User: The target is the sulfur reduction protein DsrE from Pseudomonadota: MSKLAVVLLSDMKESVKVEMAMRFALVAQQEKLLDDLRFYFFGPGVRVPGQILESGSELEKVLQQLLNSGMTTVACVYNARQMGEAEHLQKAEIEARAIGPELTRLVADGYQVMTF

The starting binder is a nanobody: QVQLVESGGGLVQPGGSLRLSCAASGFTISDARMGWYRQAPGKQRELVARFRTGGTPYYADSVKGRFTISGDNAKNTVYLQMNSLKPEDTAVYYCNALVYLDTEYGLSVEYWGQGTQVTVSS

The two are predicted to dock like this:
């Protein structure tokens, strides 16, 4: 029984980490080896949707693939408020809620956590 | 307590039609982005259609012109009208909601139904 949470902490200042996180999550979903797979924008990572969509980044297609994949994809609403990103997340229709206690619960439920 | 209950799946011949229903409780569908996803055997789950009350619906290219998503706010129910069905449409169809619980703060939560089977075969 294998369960994974991918947590993106980097913003586009580290665009390779952002790309790797999203592409890895999509590949992991396609491999179907995991019982559950979740993606989280946490800390500075909450800036990524706004940064990608505003810049016309080549990663826009990858972000859209992630958001349309049906994978649980969540941004931390607290970090989004702190960083002025709440409106960007709402326009992108990304689920935004508190994730600190949730990540703790996932670890208790046997999830592995990978941070980028 | 949020619930999404799908119904209307079944067996249908190619060229036929089905209407899926998603009855929502615990929130008002006009306060959410509502949608339908599907997952065929051996394939990834994919977005089929979504809409928000007052907005323009989105459809995957594979279903454009054949499927229509709609809502009935009085019944708090979302529909997927599926016409000109093909064997490739065979899948479990899931209702999905992104519920905006506090738009000032920016809080939103996503919910899924249990799914309903659609089978298109001769």

Where does it sit?

Expert: It covers a patch of helices and loops. Its CDR3 runs along the target's Glu95, Ala96 and Arg97 and reaches Val77, Arg81 and Gln90. Arginines from CDR1 and CDR2 meet the target's Glu93, while framework residues touch the target's Lys32, Asn68 and Gly70. Numbering is sequential along each chain and follows no antibody scheme. Every structure and outcome here is a computed prediction, and none comes from an assay.

User: What does Leu98→Phe do in the binder's CDR3?

Expert: The leucine rests against the target's Glu93 and Glu95. The mutant ranks far worse than the starting design, which remains the incumbent, the best design so far. No reliable pose emerges, perhaps because a rigid ring fits poorly where the leucine lies.

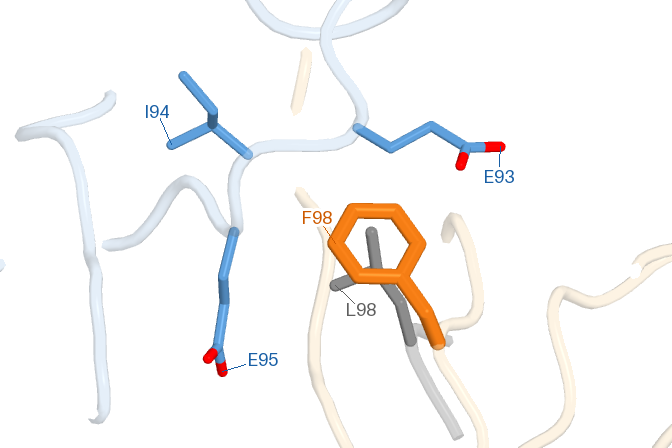
Leu98→Phe beside the target's Glu93, Ile94 and Glu95, with the old side chain gray, the new one orange and target residues blue. Dashes in these pictures mark polar contacts in a single prediction; the description keeps to bonds found in a majority of the models.

User: And Tyr100→Trp? That CDR3 tyrosine leans on the target's Gln90.

Expert: Predicted binding is improved, and this mutant becomes the incumbent. Tryptophan keeps Gln90 and also reaches Glu93, so its broader ring probably covers more of the target. Elsewhere, the binder's Arg33 gains a hydrogen bond to Glu93's backbone, its Arg52 forms a salt bridge with Glu93, and its Tyr58 meets the target's Asn68. The binder's Gly42 loses a backbone hydrogen bond to the target's Lys32.

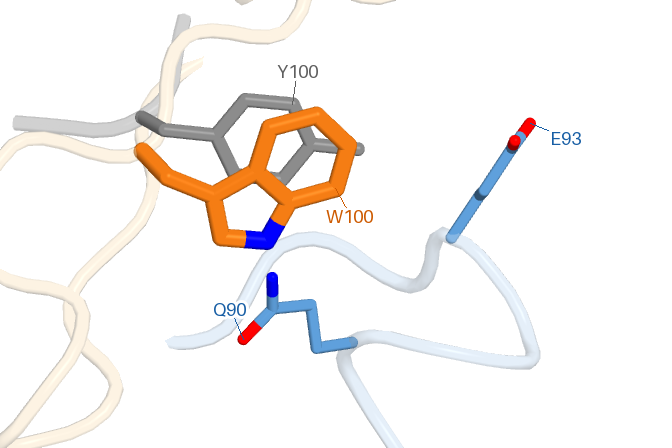
Tyr100→Trp with the target's Gln90 and Glu93.

User: How about Arg50→Tyr in CDR2?

Expert: The arginine hydrogen-bonds to the target's Asn68 and the backbone of its Leu67. Computed binding goes down sharply, and the complex can't be placed with confidence. A stiff, neutral ring may be a poor stand-in for a flexible, positive hydrogen-bond donor.

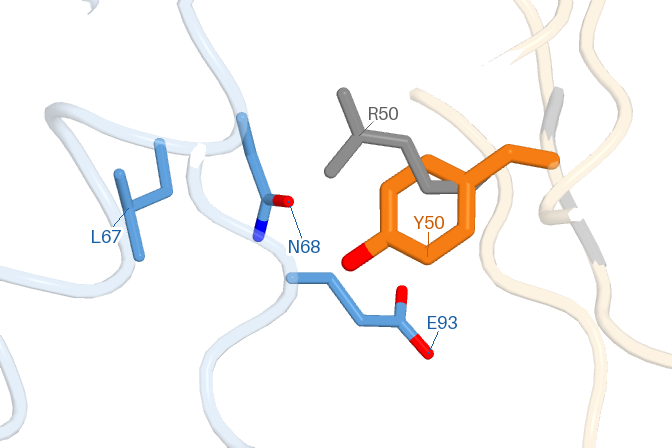
Arg50→Tyr laid onto the earlier design's pose, near the target's Leu67, Asn68 and Glu93.

User: Val109 in CDR3 only grazes the target's Glu95. What happens with Val109→Arg?

Expert: It ranks better and takes over as incumbent, with Trp100 retained. The arginine also just grazes Glu95, so the contacts don't explain the gain. Longer-range attraction to this acidic stretch is one possibility.

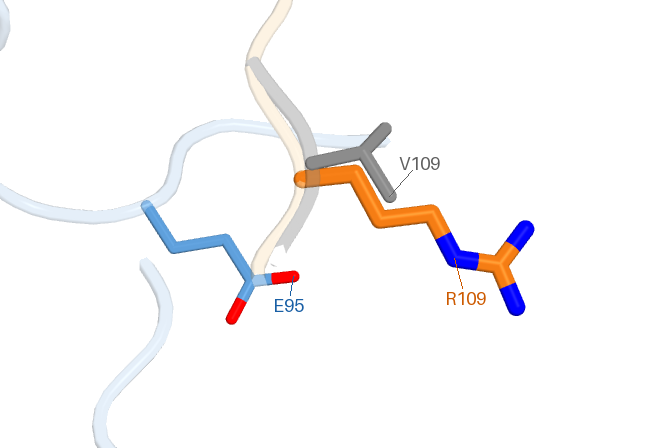
Val109→Arg beside the target's Glu95.

User: What about Glu104→Tyr/Ser108→Arg, both in CDR3?

Expert: Glu104's backbone hydrogen-bonds to the target's Arg81. Ser108 holds the backbone of the target's Ala96 through both its own backbone and its hydroxyl. The pair is predicted to weaken binding greatly, leaving no trustworthy pose. Losing the hydroxyl or adding bulk could be responsible, but neither substitution can be singled out.

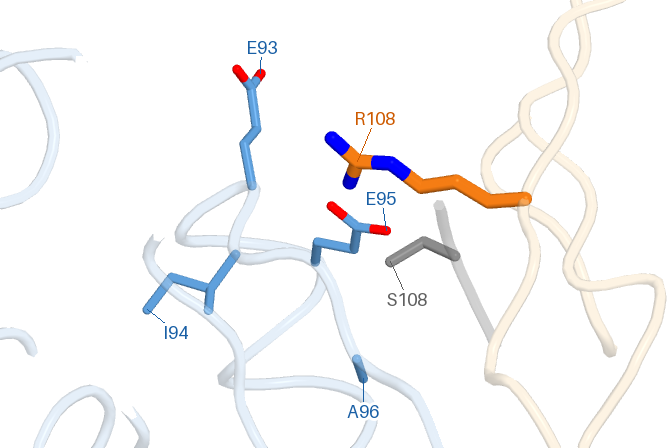
Ser108→Arg next to the target's Glu93, Ile94, Glu95 and Ala96.

User: How does Arg33→Met fare in CDR1?

Expert: The arginine lies against the target's Glu93, forms a salt bridge with it and hydrogen-bonds to its backbone. Predicted binding is severely reduced, and the binder's placement becomes uncertain. Methionine is long and flexible too, so the likely problem is the missing charge and hydrogen-bond donors.

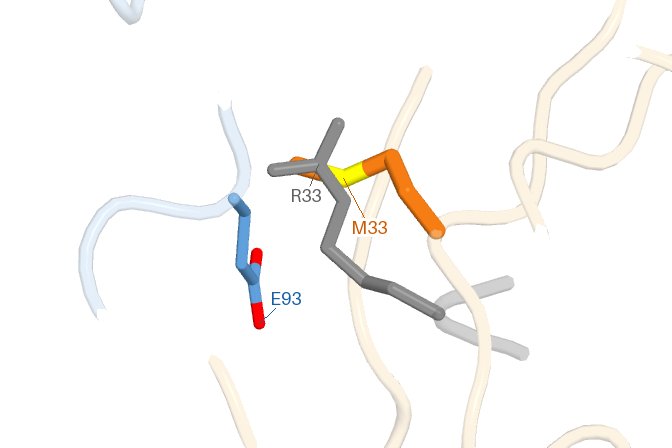
Arg33→Met with the target's Glu93.

User: And Thr103→Val/Glu110→Gln in CDR3?

Expert: Thr103 brushes the target's Gln90. Glu110 makes a backbone hydrogen bond to the target's Glu95, with the two negative side chains close together. Computed binding goes up, so both substitutions join Trp100 and Arg109 in the incumbent. Val103 still only brushes Gln90, while Gln110 keeps the hydrogen bond and nestles against Glu95. Relief of repulsion is a plausible reason, though this mutant alone can't divide the credit.

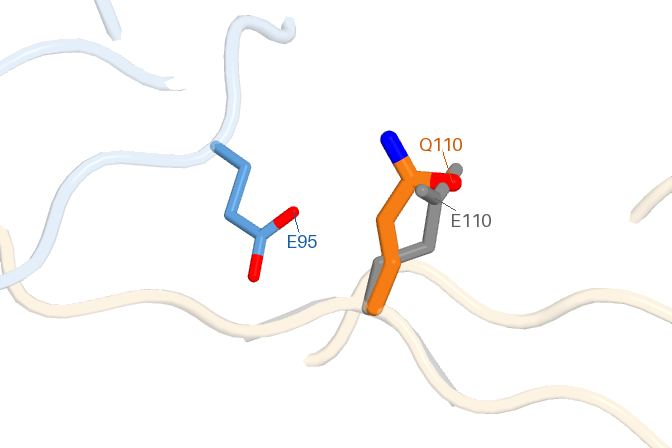
Glu110→Gln beside the target's Glu95.

User: What comes of Arg33→Lys/Val103→Gln?

Expert: Arg33 grips both the side chain and backbone of the target's Glu93, and Val103 lightly touches the target's Gln90. The mutant ranks worse than the incumbent. Lysine preserves the salt bridge and packing but loses the backbone hydrogen bond, while Gln103 stays peripheral. Arginine's forked head may serve both parts of Glu93 better, although a cost from Gln103 can't be excluded.

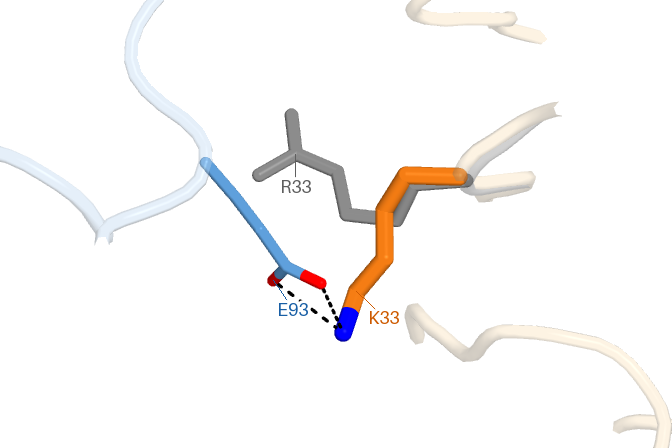
Arg33→Lys with the target's Glu93.

User: Gly55 in CDR2 has no lasting contact with the target. What does Gly55→Arg do?

Expert: Predicted binding is essentially unchanged, so the incumbent keeps its glycine. The arginine does form a salt bridge with the target's Glu93. That glutamate already pairs with the binder's Arg33, and a further partner may add little.

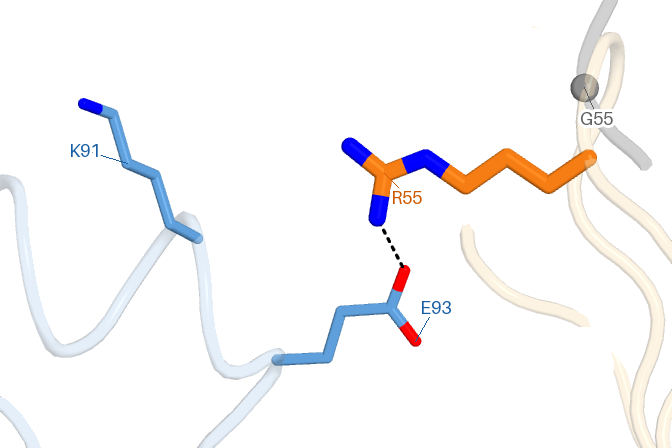
Gly55→Arg near the target's Lys91 and Glu93.

User: And Arg33→Glu?

Expert: This replaces the salt bridge, packing and backbone hydrogen bond that arginine offers the target's Glu93. It ranks far worse and yields no dependable pose. Two negative charges would now face each other, and repulsion likely compounds the lost bonds.

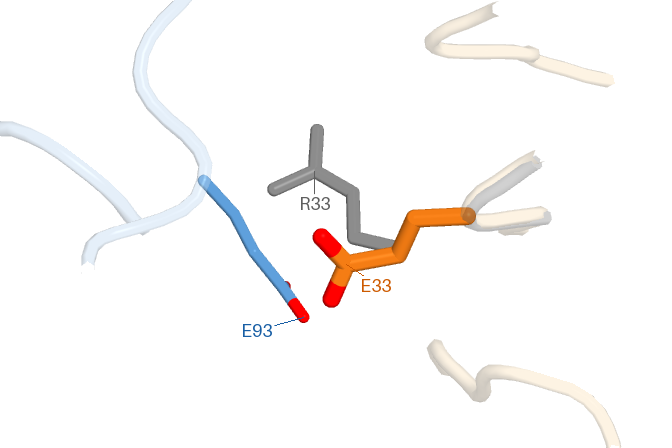
Arg33→Glu laid onto the earlier design's pose, beside the target's Glu93.

User: What about Leu98→Ile, where leucine sits against the target's Glu93 and Glu95?

Expert: The substitution is predicted to weaken binding. Isoleucine hardly reaches either glutamate. The binder's Arg50 gains a salt bridge to Glu93, and its Arg52 contacts Glu93 and hydrogen-bonds to the backbone of the target's Gln90, but these don't compensate. Isoleucine branches closer to the backbone than leucine, which suggests that shape matters here as well as hydrophobicity.

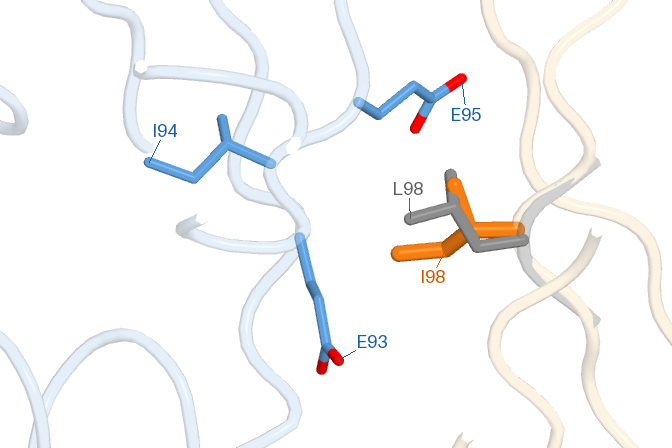
Leu98→Ile with the target's Glu93, Ile94 and Glu95.

User: How does Ser108→Asp do?

Expert: The serine makes backbone and side-chain hydrogen bonds to the backbone of the target's Ala96. Computed binding goes down steeply, with no convincing arrangement of the two proteins. Aspartate lacks the hydroxyl donor and would bring negative charge near backbone oxygens and the target's Glu95, both probably unfavorable.

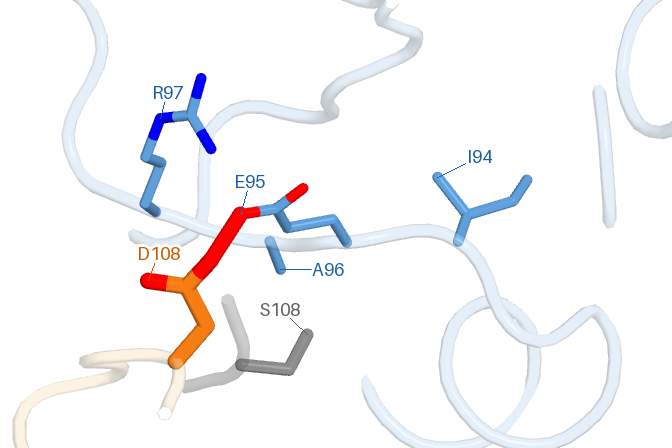
Ser108→Asp next to the target's Ile94, Glu95, Ala96 and Arg97.

User: And Glu104→Gln? The glutamate's backbone bonds to the target's Arg81.

Expert: It ranks about level with the incumbent and isn't kept. The hydrogen bond persists, and the binder's Arg52 picks up contact with the target's Glu93. Because position 104 bonds through its backbone, its charge apparently matters little.

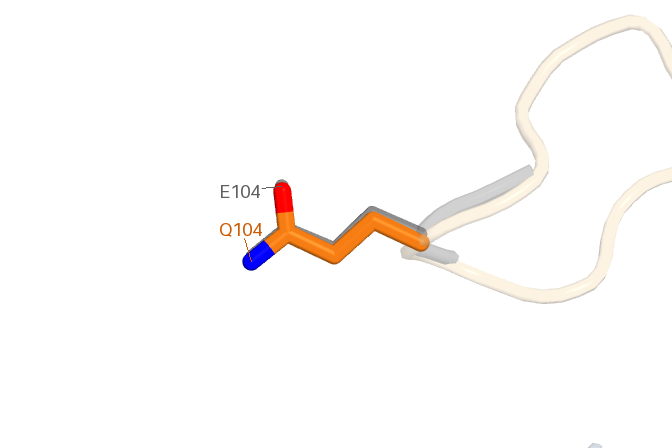
Glu104→Gln, with no target residue close enough to be drawn.

User: What happens with Gly106→Arg in CDR3?

Expert: The glycine skims the target's Val77 and Ala96. Predicted binding is greatly reduced, even though the arginine lies against the target's Ala86 and Glu87 and hydrogen-bonds to its Gln90. Those contacts don't account for the drop. The loop may need glycine's small size or unusual backbone freedom.

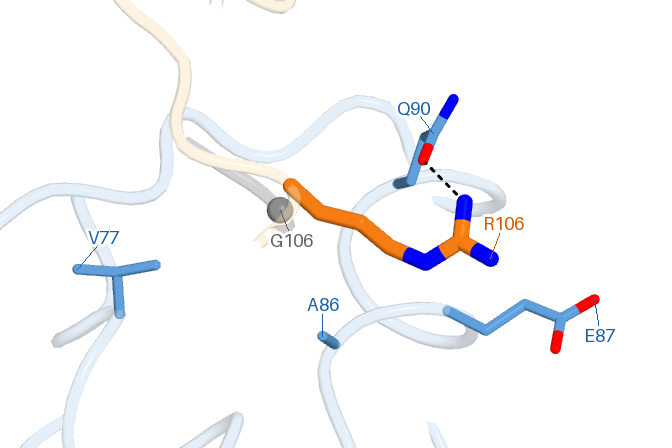
Gly106→Arg among the target's Val77, Ala86, Glu87 and Gln90.

User: What about Ser108→Ile, at the serine that bonds to the backbone of the target's Ala96?

Expert: This mutant ranks worse. Isoleucine keeps the backbone-to-backbone bond and packs against the target's Gln90, Ile94, Glu95 and Ala96, but the hydroxyl's bond is gone. The binder's Val103 and Tyr105 gain backbone hydrogen bonds to the target's Gln90 and Arg81 respectively, and its Arg109 meets the target's Arg97. A small, well-placed donor seems worth more than all that added contact.

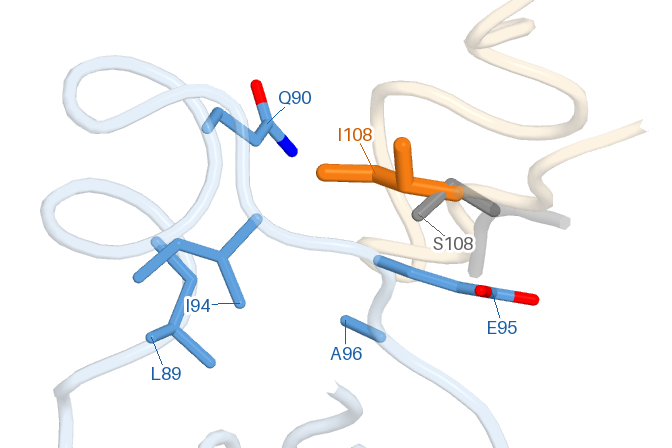
Ser108→Ile with the target's Leu89, Gln90, Ile94, Glu95 and Ala96.

User: And Leu98→Arg?

Expert: Leucine packs against the target's Glu93 and Glu95. The substitution is predicted to weaken binding drastically, and no pose is credible. Despite the two acidic neighbors, arginine fares as poorly as phenylalanine. Taken with isoleucine, this points to a space that suits leucine's particular size and shape.

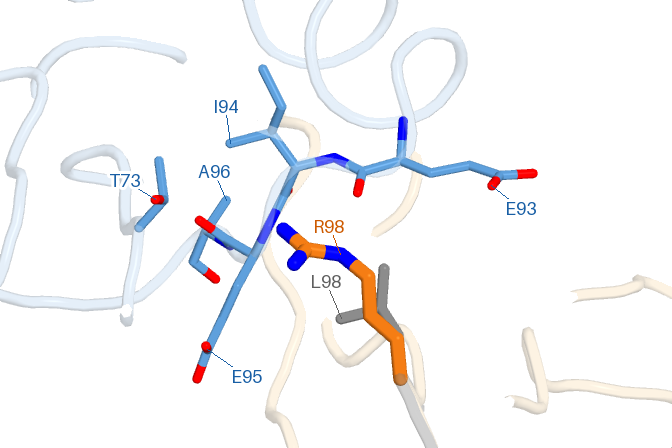
Leu98→Arg laid onto the earlier design's pose, near the target's Thr73, Glu93, Glu95 and Ala96.

User: How does Arg50→Lys/Leu107→Asp compare?

Expert: Arg50 hydrogen-bonds to the target's Asn68, and Leu107 in CDR3 leans on the target's Arg97. Computed binding barely moves, and the incumbent stands. Lys50 forms a salt bridge with the target's Glu93 instead, while Asp107 only grazes the target's Val77, Ala96 and Arg97. The binder's Leu47 gains a backbone-to-backbone bond with Asn68. Both substitutions may be tolerated, or a gain from one may offset a loss from the other.

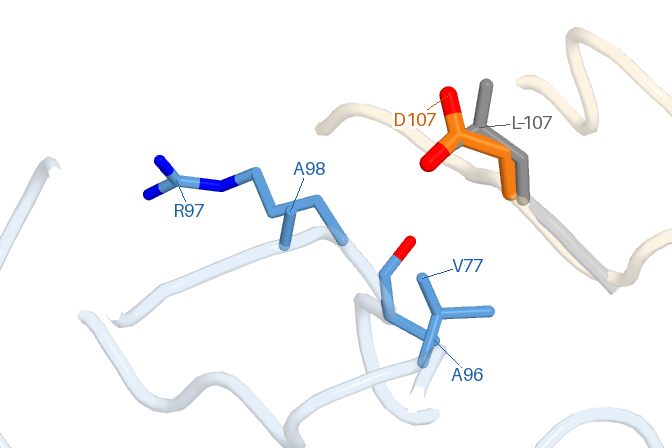
Leu107→Asp near the target's Val77, Ala96, Arg97 and Ala98.

User: And Val103→Thr, where valine just brushes the target's Gln90?

Expert: Predicted binding is about unchanged, so valine stays. Threonine makes the same faint contact. Since this restores the starting residue while keeping Gln110, it suggests that Glu110→Gln supplies the gain of the Thr103→Val/Glu110→Gln pair.

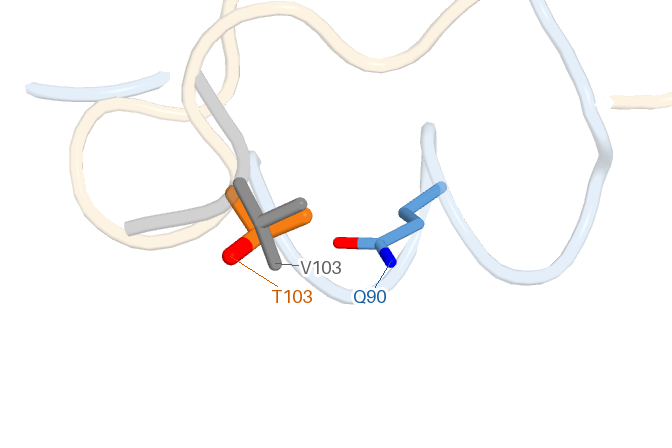
Val103→Thr beside the target's Gln90.

User: Which design ranks best overall?

Expert: The one carrying Tyr100→Trp/Thr103→Val/Val109→Arg/Glu110→Gln. It ranks far better than the start, and its interface is predicted with confidence.

Its sequence is: QVQLVESGGGLVQPGGSLRLSCAASGFTISDARMGWYRQAPGKQRELVARFRTGGTPYYADSVKGRFTISGDNAKNTVYLQMNSLKPEDTAVYYCNALVWLDVEYGLSRQYWGQGTQVTVSS

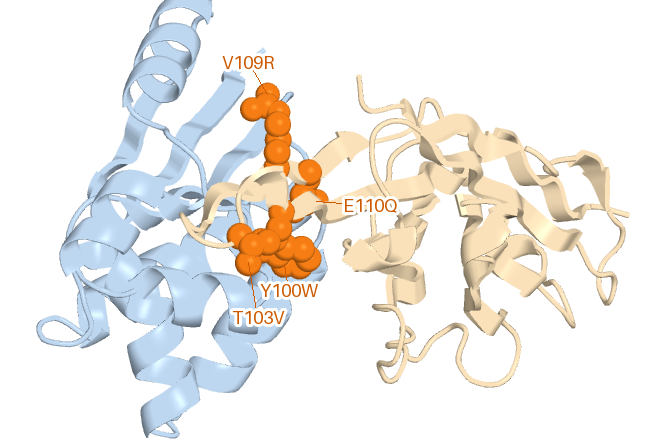
The whole final complex, with the target pale blue, the binder pale orange and side chains that differ from the start as orange spheres.

User: So what does this target want from a binder?

Expert: The predictions favor a close fit to the target's loop from Glu93 to Arg97. On the binder, that means arginine at 33 for Glu93's charge and backbone, leucine at 98 against Glu93 and Glu95, and tryptophan at 100 spanning Gln90 and Glu93. They also favor serine at 108 bonding to Ala96's backbone, glycine at 106, and neutral glutamine at 110 beside Glu95. Arginine is preferred to valine at 109, for reasons the contacts leave open.

At the binder's position 50, a flexible positive side chain appears suitable, whereas 55, 103 and 104 tolerate some change. The binder's Tyr105 covers the target's Val77, Tyr78 and Arg81, and its framework meets the target's Asn68 and Gly70, though no mutant probes Tyr105 or the framework.

The predictions argue against removing or reversing the charge at 33, reshaping 98, putting tyrosine at 50, enlarging 106 or giving up the hydroxyl at 108. Extra contacts alone are no guide, since the mutants with Arg55, Arg106 or Ile108 all make new ones and none ranks better.